Fitting a nanobody to a positively charged surface

A surface crowded with lysines and arginines poses a particular chemical problem. Its charges sit on long, flexible, well-hydrated side chains, and a binder must compensate for any water it strips from them. The site considered here, which also included prolines, leucines and isoleucines, belonged to pleckstrin homology domain-containing family S member 1-like isoform X1 from Misgurnus anguillicaudatus. All structures and binding effects described were computed rather than measured.

The target sequence, possibly one domain of the protein, was: MCSKNAAANVEEMHTGFLYKSPPAVLRKNRISWKRRLFVLVKTSDSNFELRYYRNNKKKTLIKSIDVSSITELDCPKNDPFIEWICKAFKCTPSSVLFMKAENPKNKVQREYFFIGETSLEADGWFNALLQVRKTQQKT

The starting nanobody, of 117 residues, was: QVQLVESGGGLVQSGDSLRLSCTASGRIFRLDIRGWYRQAPGKRRELVADIYGEGDTYYADSVKGRFTISRDNTKDTVYLQMNSLKPEDTAVYYCNAEDEEDDLDYWGKGTQVTVSS

Co-folded model of the target and the binder:
Amino acid sequence: MCSKNAAANVEEMHTGFLYKSPPAVLRKNRISWKRRLFVLVKTSDSNFELRYYRNNKKKTLIKSIDVSSITELDCPKNDPFIEWICKAFKCTPSSVLFMKAENPKNKVQREYFFIGETSLEADGWFNALLQVRKTQQKT
Amino acid sequence: QVQLVESGGGLVQSGDSLRLSCTASGRIFRLDIRGWYRQAPGKRRELVADIYGEGDTYYADSVKGRFTISRDNTKDTVYLQMNSLKPEDTAVYYCNAEDEEDDLDYWGKGTQVTVSS
Repeated sequence: MCSKNAAANVEEMHTGFLYKSPPAVLRKNRISWKRRLFVLVKTSDSNFELRYYRNNKKKTLIKSIDVSSITELDCPKNDPFIEWICKAFKCTPSSVLFMKAENPKNKVQREYFFIGETSLEADGWFNALLQVRKTQQKT
Repeated sequence: QVQLVESGGGLVQSGDSLRLSCTASGRIFRLDIRGWYRQAPGKRRELVADIYGEGDTYYADSVKGRFTISRDNTKDTVYLQMNSLKPEDTAVYYCNAEDEEDDLDYWGKGTQVTVSS
């Protein structure tokens, strides 16, 4: 029997829960940080999307970020804001990722901080995003 | 500007029910995630329930089976039906909405729920 949802046939490259920062104006408002299920998908030979969902019980898509819109990816360690994150979430700096993505409508950069449950999970996400971003930049 | 107005709070006895309402008004745009949070004295504000997508729901463990979130899109209103209330449910309840386009949160001013033993 064919898949009931054609979108379910996309290749999932990486999946896991991350806390996601709000826009900068709300950045030190802990309650505005949201835990989301992130899924990195390959949608074609040269296109990748970072999608996120409320949770994994029902995969209703909240947002999709085209990997080609990512302008910066980093594992920040000396940013003073990392100290705030680590106090607020009781995590280590190595659990934190930084990503900038450009909004295609208005060209405004959106800064994301992501917090993995462990540094190993954060490293896994960093490497997965780095790898697909390099692949997409070749095309 | 989006405005969220809560109603339905009050003082009730343990075991009673209450229904909270949250109506969105002002600039009209799609608010994809609507939720209820609560804050008891001396505690952090915590997520109680939210509703998103095509009616997907989430509940905190402490309220599962007792609380039900629902949405009426024709009125831009979200409800929290609270059954079998306990003194531990005493808090200010805040409605929240997330704007999909800009990722900003919108918050109501809160409505007090007090459950006496």

Numbering ran sequentially along each chain, without an antibody scheme. Initially, the binder's CDR3 loop formed salt bridges with target K34, R36, K63, K105 and R110. CDR2 met target R54, K58 and T60, CDR1 touched target I62, and framework Y37 and W107 lay against target I31. Each mutant was built on and compared with the reference, meaning the best design so far.

The first mutant combined D56Q and Y58W in CDR2, and predicted affinity fell. Binder D56 had touched target K58 and hydrogen-bonded to target T60, while binder Y58 had rested against target R54. The mutant could not be placed reliably on the target, so its contacts were unknown, and neither mutation was kept.

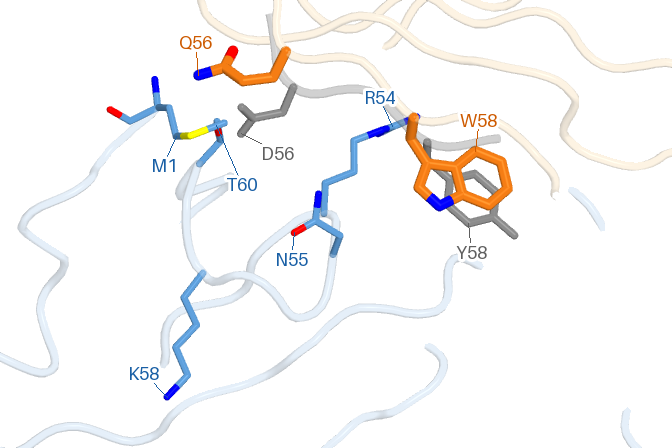
D56Q and Y58W are shown near target R54, N55, K58 and T60, with old side chains gray, new ones orange and target residues blue. Dashes in these pictures mark polar contacts in a single prediction; the text follows the consensus of the predictions, so the two can differ.

With D56E, Y58T and L104W, modelled binding appeared diminished. These mutations altered the same CDR2 positions and enlarged binder L104, which had lain against target P23 and L26. No dependable arrangement emerged to show which change mattered, and the reference stood.

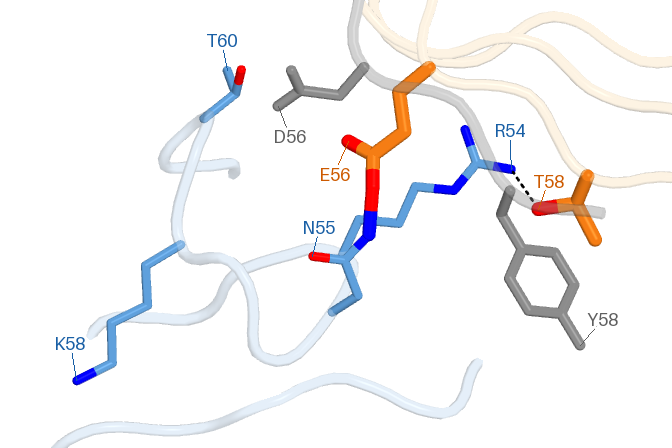
D56E and Y58T are shown with target R54, N55, K58 and T60.

Against the reference, D103Y was predicted to bind worse. This CDR3 aspartate had touched target P23 and formed salt bridges with target K63 and R110. The mutant's placement was uncertain, but a neutral tyrosine cannot pair with those charges, which offered a likely explanation.

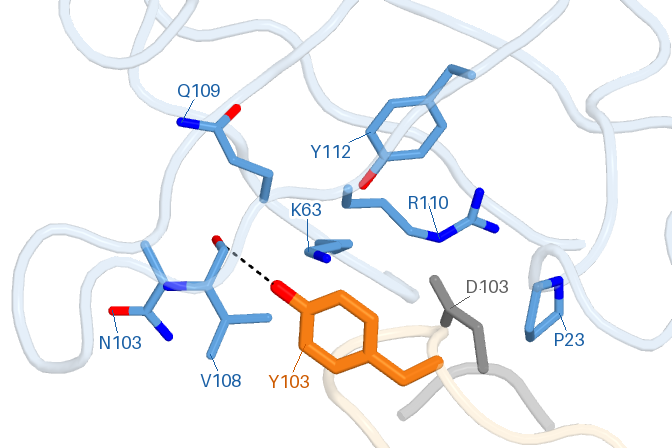
D103Y is shown among target P23, K63, N103, R110 and Y112.

With E98Q and D105L in place, the prediction pointed to poorer binding. Both acids had paired with target K34. Binder E98 had also reached target R36, and binder D105 had hydrogen-bonded to target S32. Removing both partners of one lysine was plausibly costly, although there was no trustworthy complex to confirm it.

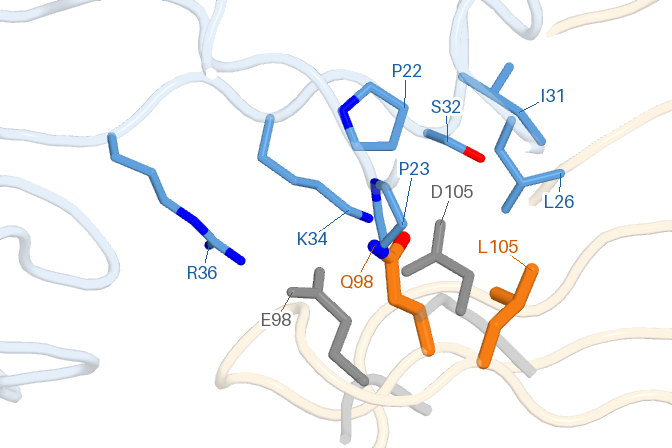
E98Q and D105L are shown with target P23, L26, S32, K34 and R36.

The D105E mutant was expected to bind less tightly than the reference. Glutamate retained the charge but added a methylene, which in this setting may have disturbed the fit to target S32 and K34. Its binding geometry remained unresolved, and it was set aside.

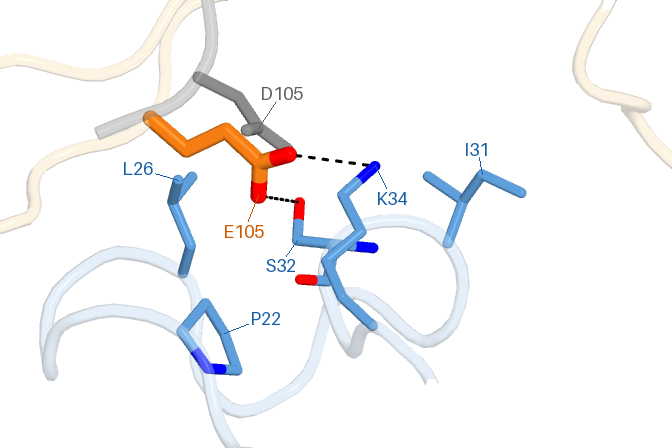
D105E is shown beside target P22, L26, I31, S32 and K34.

Together, I33M, Y58D and E101Y gave a loss in predicted affinity. Binder I33 had contacted target I62, binder Y58 had met target R54, and binder E101 had paired with target K105. Without a credible model of the new complex, the loss could not be assigned to any one mutation.

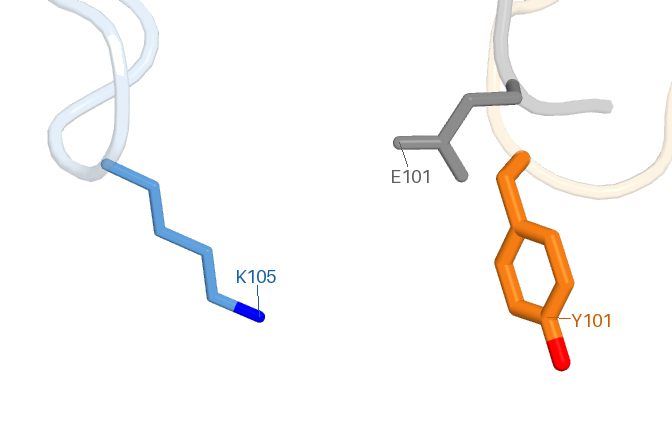
E101Y is shown with target K105.

In the presence of E98V, computed binding appeared about unchanged. The glutamate's salt bridges to target K34 and R36 disappeared, and the valine only grazed target P23. However, the binder sat differently on the target, so the result did not show that those bridges were dispensable in the original arrangement. The starting design remained the reference.

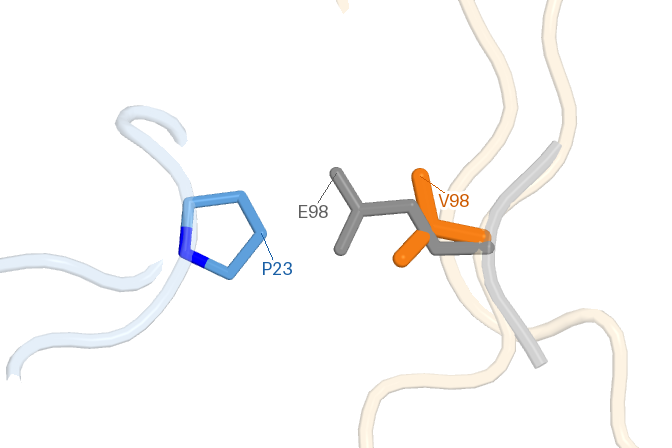
E98V is shown near target P23, with the old binder superimposed on the new pose.

Compared with the reference, the mutant carrying Y52F, D102Y and D105E was predicted to bind far better. Binder F52, lacking the hydroxyl, kept its contacts with target R54 and T60 and added the nonpolar target I62. Binder D102 had scarcely reached target P23, whereas Y102 lay against target K105, whose long aliphatic stem can suit an aromatic ring. Binder E105 preserved the hydrogen bond to target S32 and the salt bridge to target K34 while adding contacts with target P23 and L26.

Elsewhere, binder E100 gained a salt bridge to target R36, a hydrogen bond to target Y52 and contact with target I62, while binder E98, D103 and L104 lost some packing. Since D105E alone had been unfavorable, either its effect depended on its companions or they outweighed it. All three mutations entered the new reference.

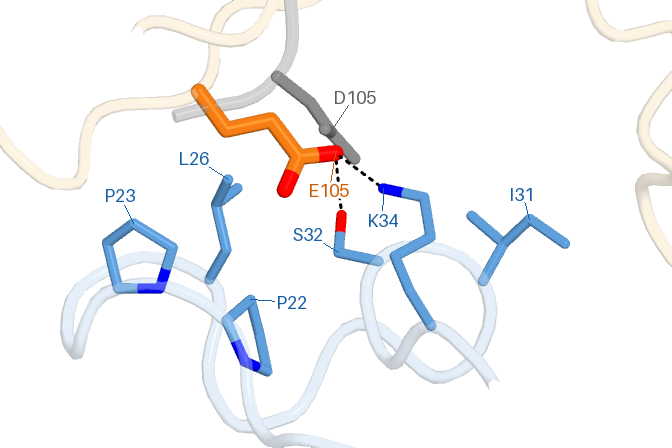
D105E is shown amid target P22, P23, L26, I31, S32 and K34.

With Y102W and D103E in place, the prediction indicated far weaker binding. The larger ring moved from target K105 to N106. Binder D103 had paired with target K63 and hydrogen-bonded to target N103, but E103 instead touched target P23 and paired with target R110. New backbone hydrogen bonds between binder E100 and E101 and target R110 evidently did not compensate. Two conservative mutations had together redirected the loop's contacts, and both were dropped.

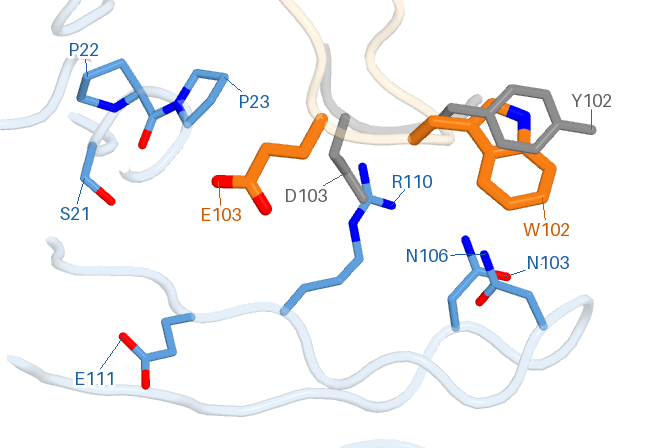
Y102W and D103E are shown with target P23, N103, N106 and R110.

The I33E mutant was expected to bind more tightly than the reference. In CDR1, a hydrophobic contact with target I62 gave way to salt bridges with target R36 and R54, suggesting that a carboxylate made better use of a position within reach of both arginines. Binder D56 also gained contact with target R54, and binder Y102 a backbone hydrogen bond to target N106, while binder Y58 left target R54 and binder E101 lost its bridge to target K105. I33E was carried forward.

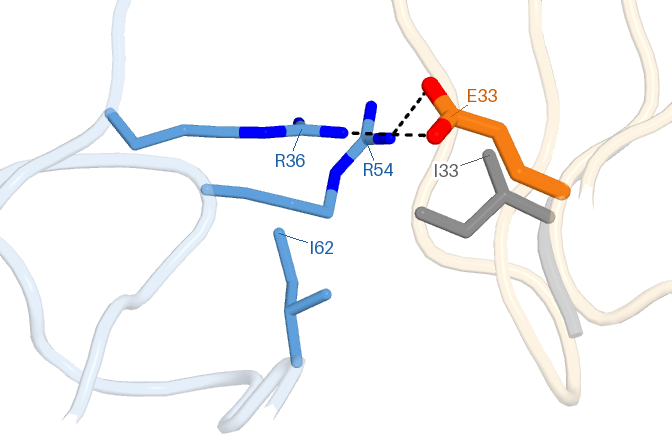
I33E is shown with target R36, R54 and I62.

E100K with Y102R produced a large loss in predicted affinity. Binder E100 had paired with target K20 and R36 and contacted target Y52, I62 and K63, while binder Y102 had engaged target K105 and N106. No reliable complex was obtained. Repulsion between the added positive charges and this basic surface was a reasonable inference.

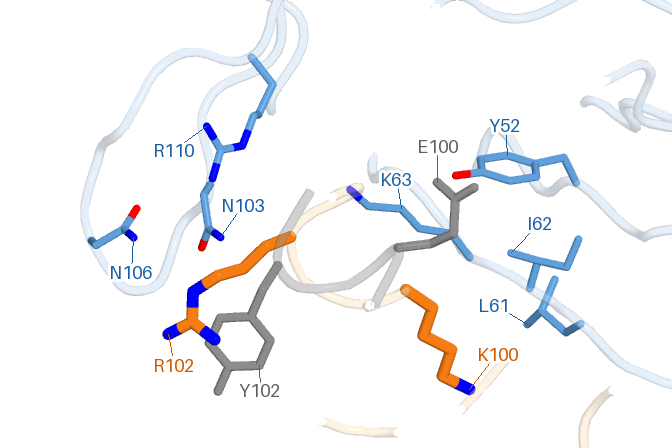
E100K and Y102R are shown with target Y52, I62, K63, N103, N106 and R110.

With D56Y and L104M, modelled binding appeared greatly diminished. Binder D56 had by now formed a salt bridge with target R54 alongside its hydrogen bond to target T60, and the tyrosine merely leaned on that threonine. Binder residue 104 only brushed target P23 before and after. The lost polar contacts were therefore the likelier cause, though the pair did not isolate it.

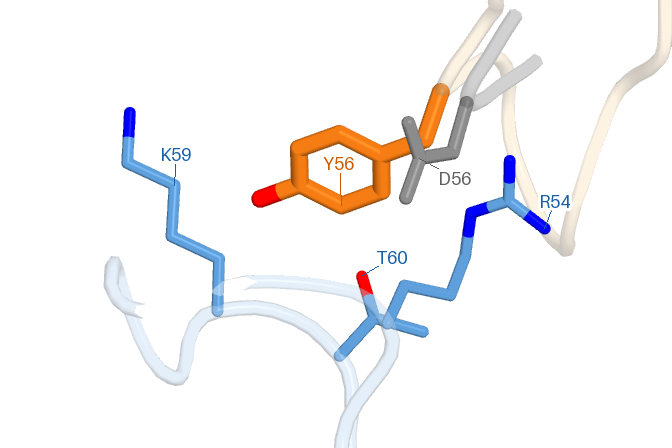
D56Y is shown beside target R54, K59 and T60.

Relative to the reference, R30L was predicted to bind worse. Neither residue at this CDR1 position made a persistent contact with the target, so the contacts did not explain the result.

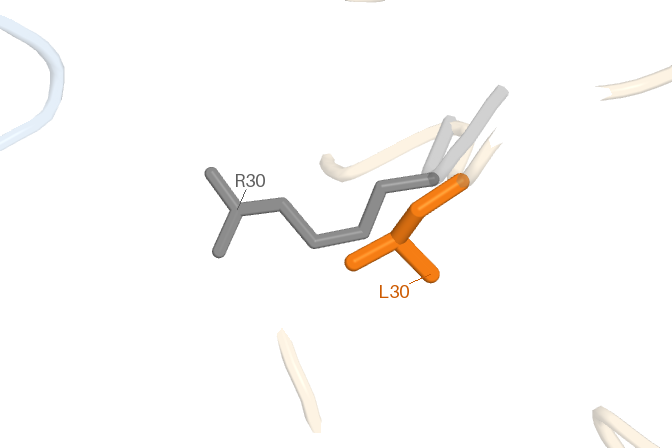
R30L is shown with no target residue close enough to draw.

With D103W in place, weaker binding was the computed outcome. The indole spread against target P22, P23, R110 and E111, but gave up the salt bridges to target K63 and R110 and the hydrogen bond to target N103. Binder E33 and D56 also lost their bridges to target R54, although binder Y58 and E100 gained contacts. As with tyrosine earlier, an aromatic ring seemed a poor substitute for this carboxylate.

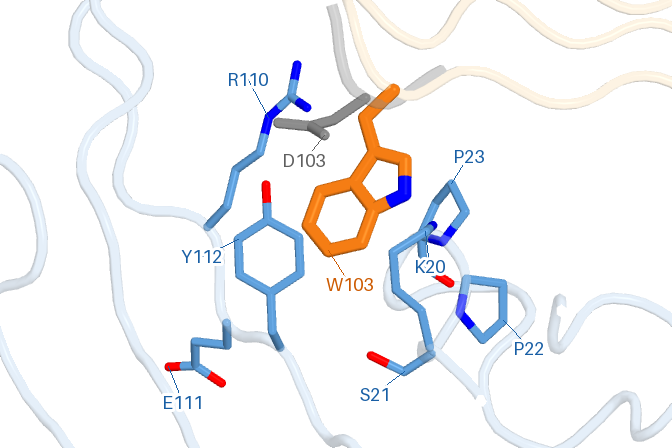
D103W is shown among target P22, P23, R110, E111 and Y112.

The mutant combining G55S and E100M was expected to bind more tightly than the reference. Binder residue 55 had no lasting target contact in either form. Binder M100 retained the contact with target I62 and the backbone hydrogen bond to target K63, while surrendering the bridges to target K20 and R36 and the contacts with target Y52. Binder Y102 exchanged its hydrogen bond to target N106 for packing. Methionine may have suited the neighboring isoleucine without the cost of desolvating a charge, or serine may have influenced the CDR2 turn. Neither could be credited alone, and both joined the reference.

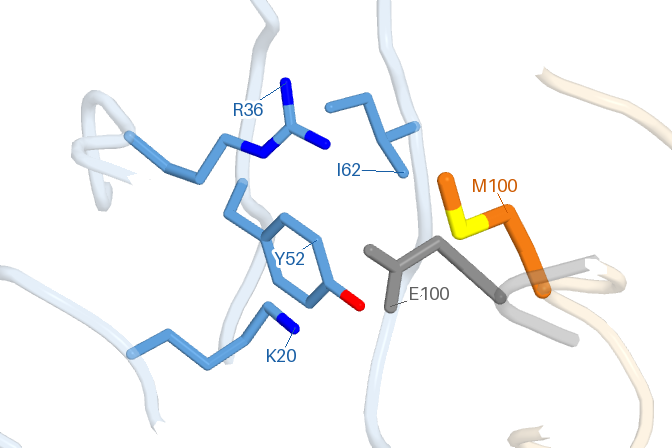
E100M is shown with target K20, R36, Y52 and I62.

D56T, Y102F and L104Q together lowered predicted affinity. Binder T56 still touched target R54 but lacked the aspartate's salt bridge and its hydrogen bonds to that arginine and to target T60. Binder F102 kept contact with target N106 but not K105, and binder residue 104 remained marginal. Binder D103 also lost its hydrogen bond to target N103. The thinner polar network probably contributed, and the reference was retained.

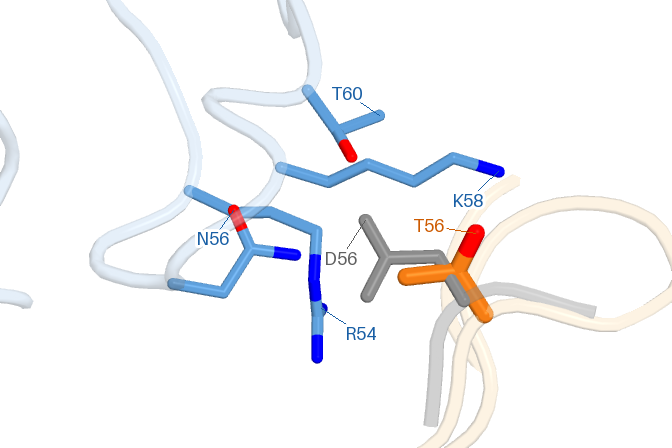
D56T is shown with target R54, N56, K58 and T60.

In the presence of F52W and L104M, modelled binding appeared reduced. Tryptophan met target R54, T60 and I62 as phenylalanine had, and methionine, like leucine, hardly reached target P23. These unchanged contacts left the loss unexplained.

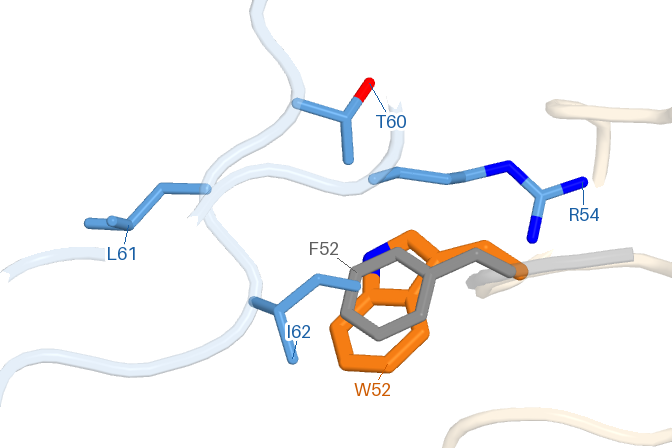
F52W is shown against target R54, T60, L61 and I62.

Against the reference, E101N with E105R was predicted to bind far worse. Binder E101 had regained its bridge to target K105 and made a backbone hydrogen bond to target N103, while binder E105 had paired with target K34 and contacted target P23, L26 and S32. The mutant had no well-defined placement. Neutralizing one acid and reversing the other presumably removed attraction and introduced repulsion.

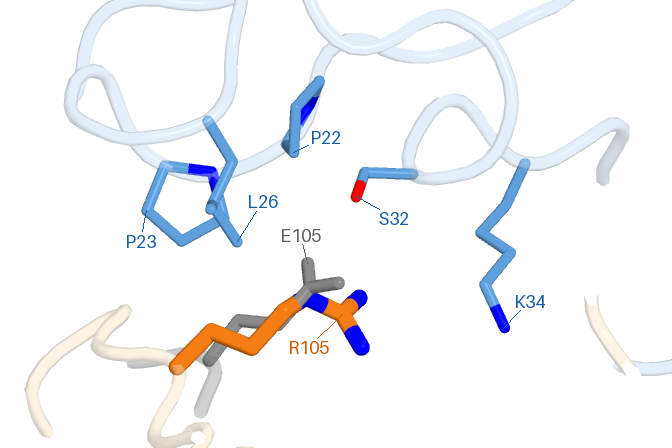
E105R is shown near target P22, P23, L26, S32 and K34.

The best design overall carried I33E, Y52F, G55S, E100M, D102Y and D105E. It was predicted to bind far better than the starting nanobody, and its interface was modelled with confidence.

Its sequence was: QVQLVESGGGLVQSGDSLRLSCTASGRIFRLDERGWYRQAPGKRRELVADIFGESDTYYADSVKGRFTISRDNTKDTVYLQMNSLKPEDTAVYYCNAEDMEYDLEYWGKGTQVTVSS

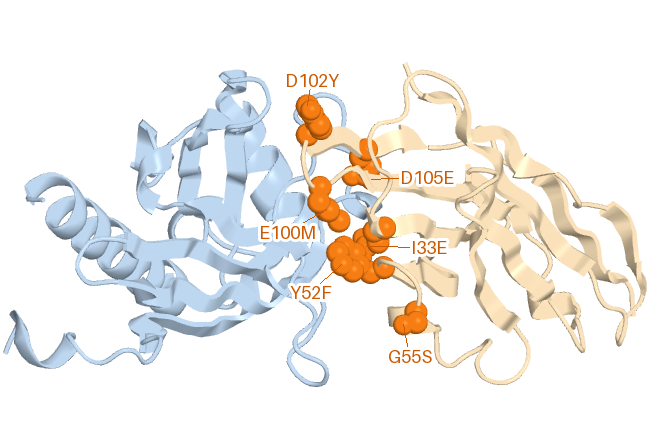
The whole final complex is shown with the target pale blue, the binder pale orange and the side chains that differ from the start as orange spheres.

For this target, the predictions favored carboxylates at specific binder positions: E33, D50 and D56 around target R54, with E33 also reaching target R36; E98 and E105 at target K34; E101 at target K105; and D103 between target K63 and R110. Aspartate fared best at binder positions 56 and 103, although only the latter was mutated alone, and glutamate at 105 was favored only in combination.

Alongside these charges, the favored binder supplied packing groups: F52 and M100 at target I62, Y102 along target K105 and N106, and framework Y37 and W107 at target I31. Position 100 showed that not every available salt bridge was needed. The predictions argued against aromatic replacements at binder positions 56 and 103, against combinations placing tryptophan at 52 or 102, and against those introducing lysine or arginine where CDR3 faced this basic surface.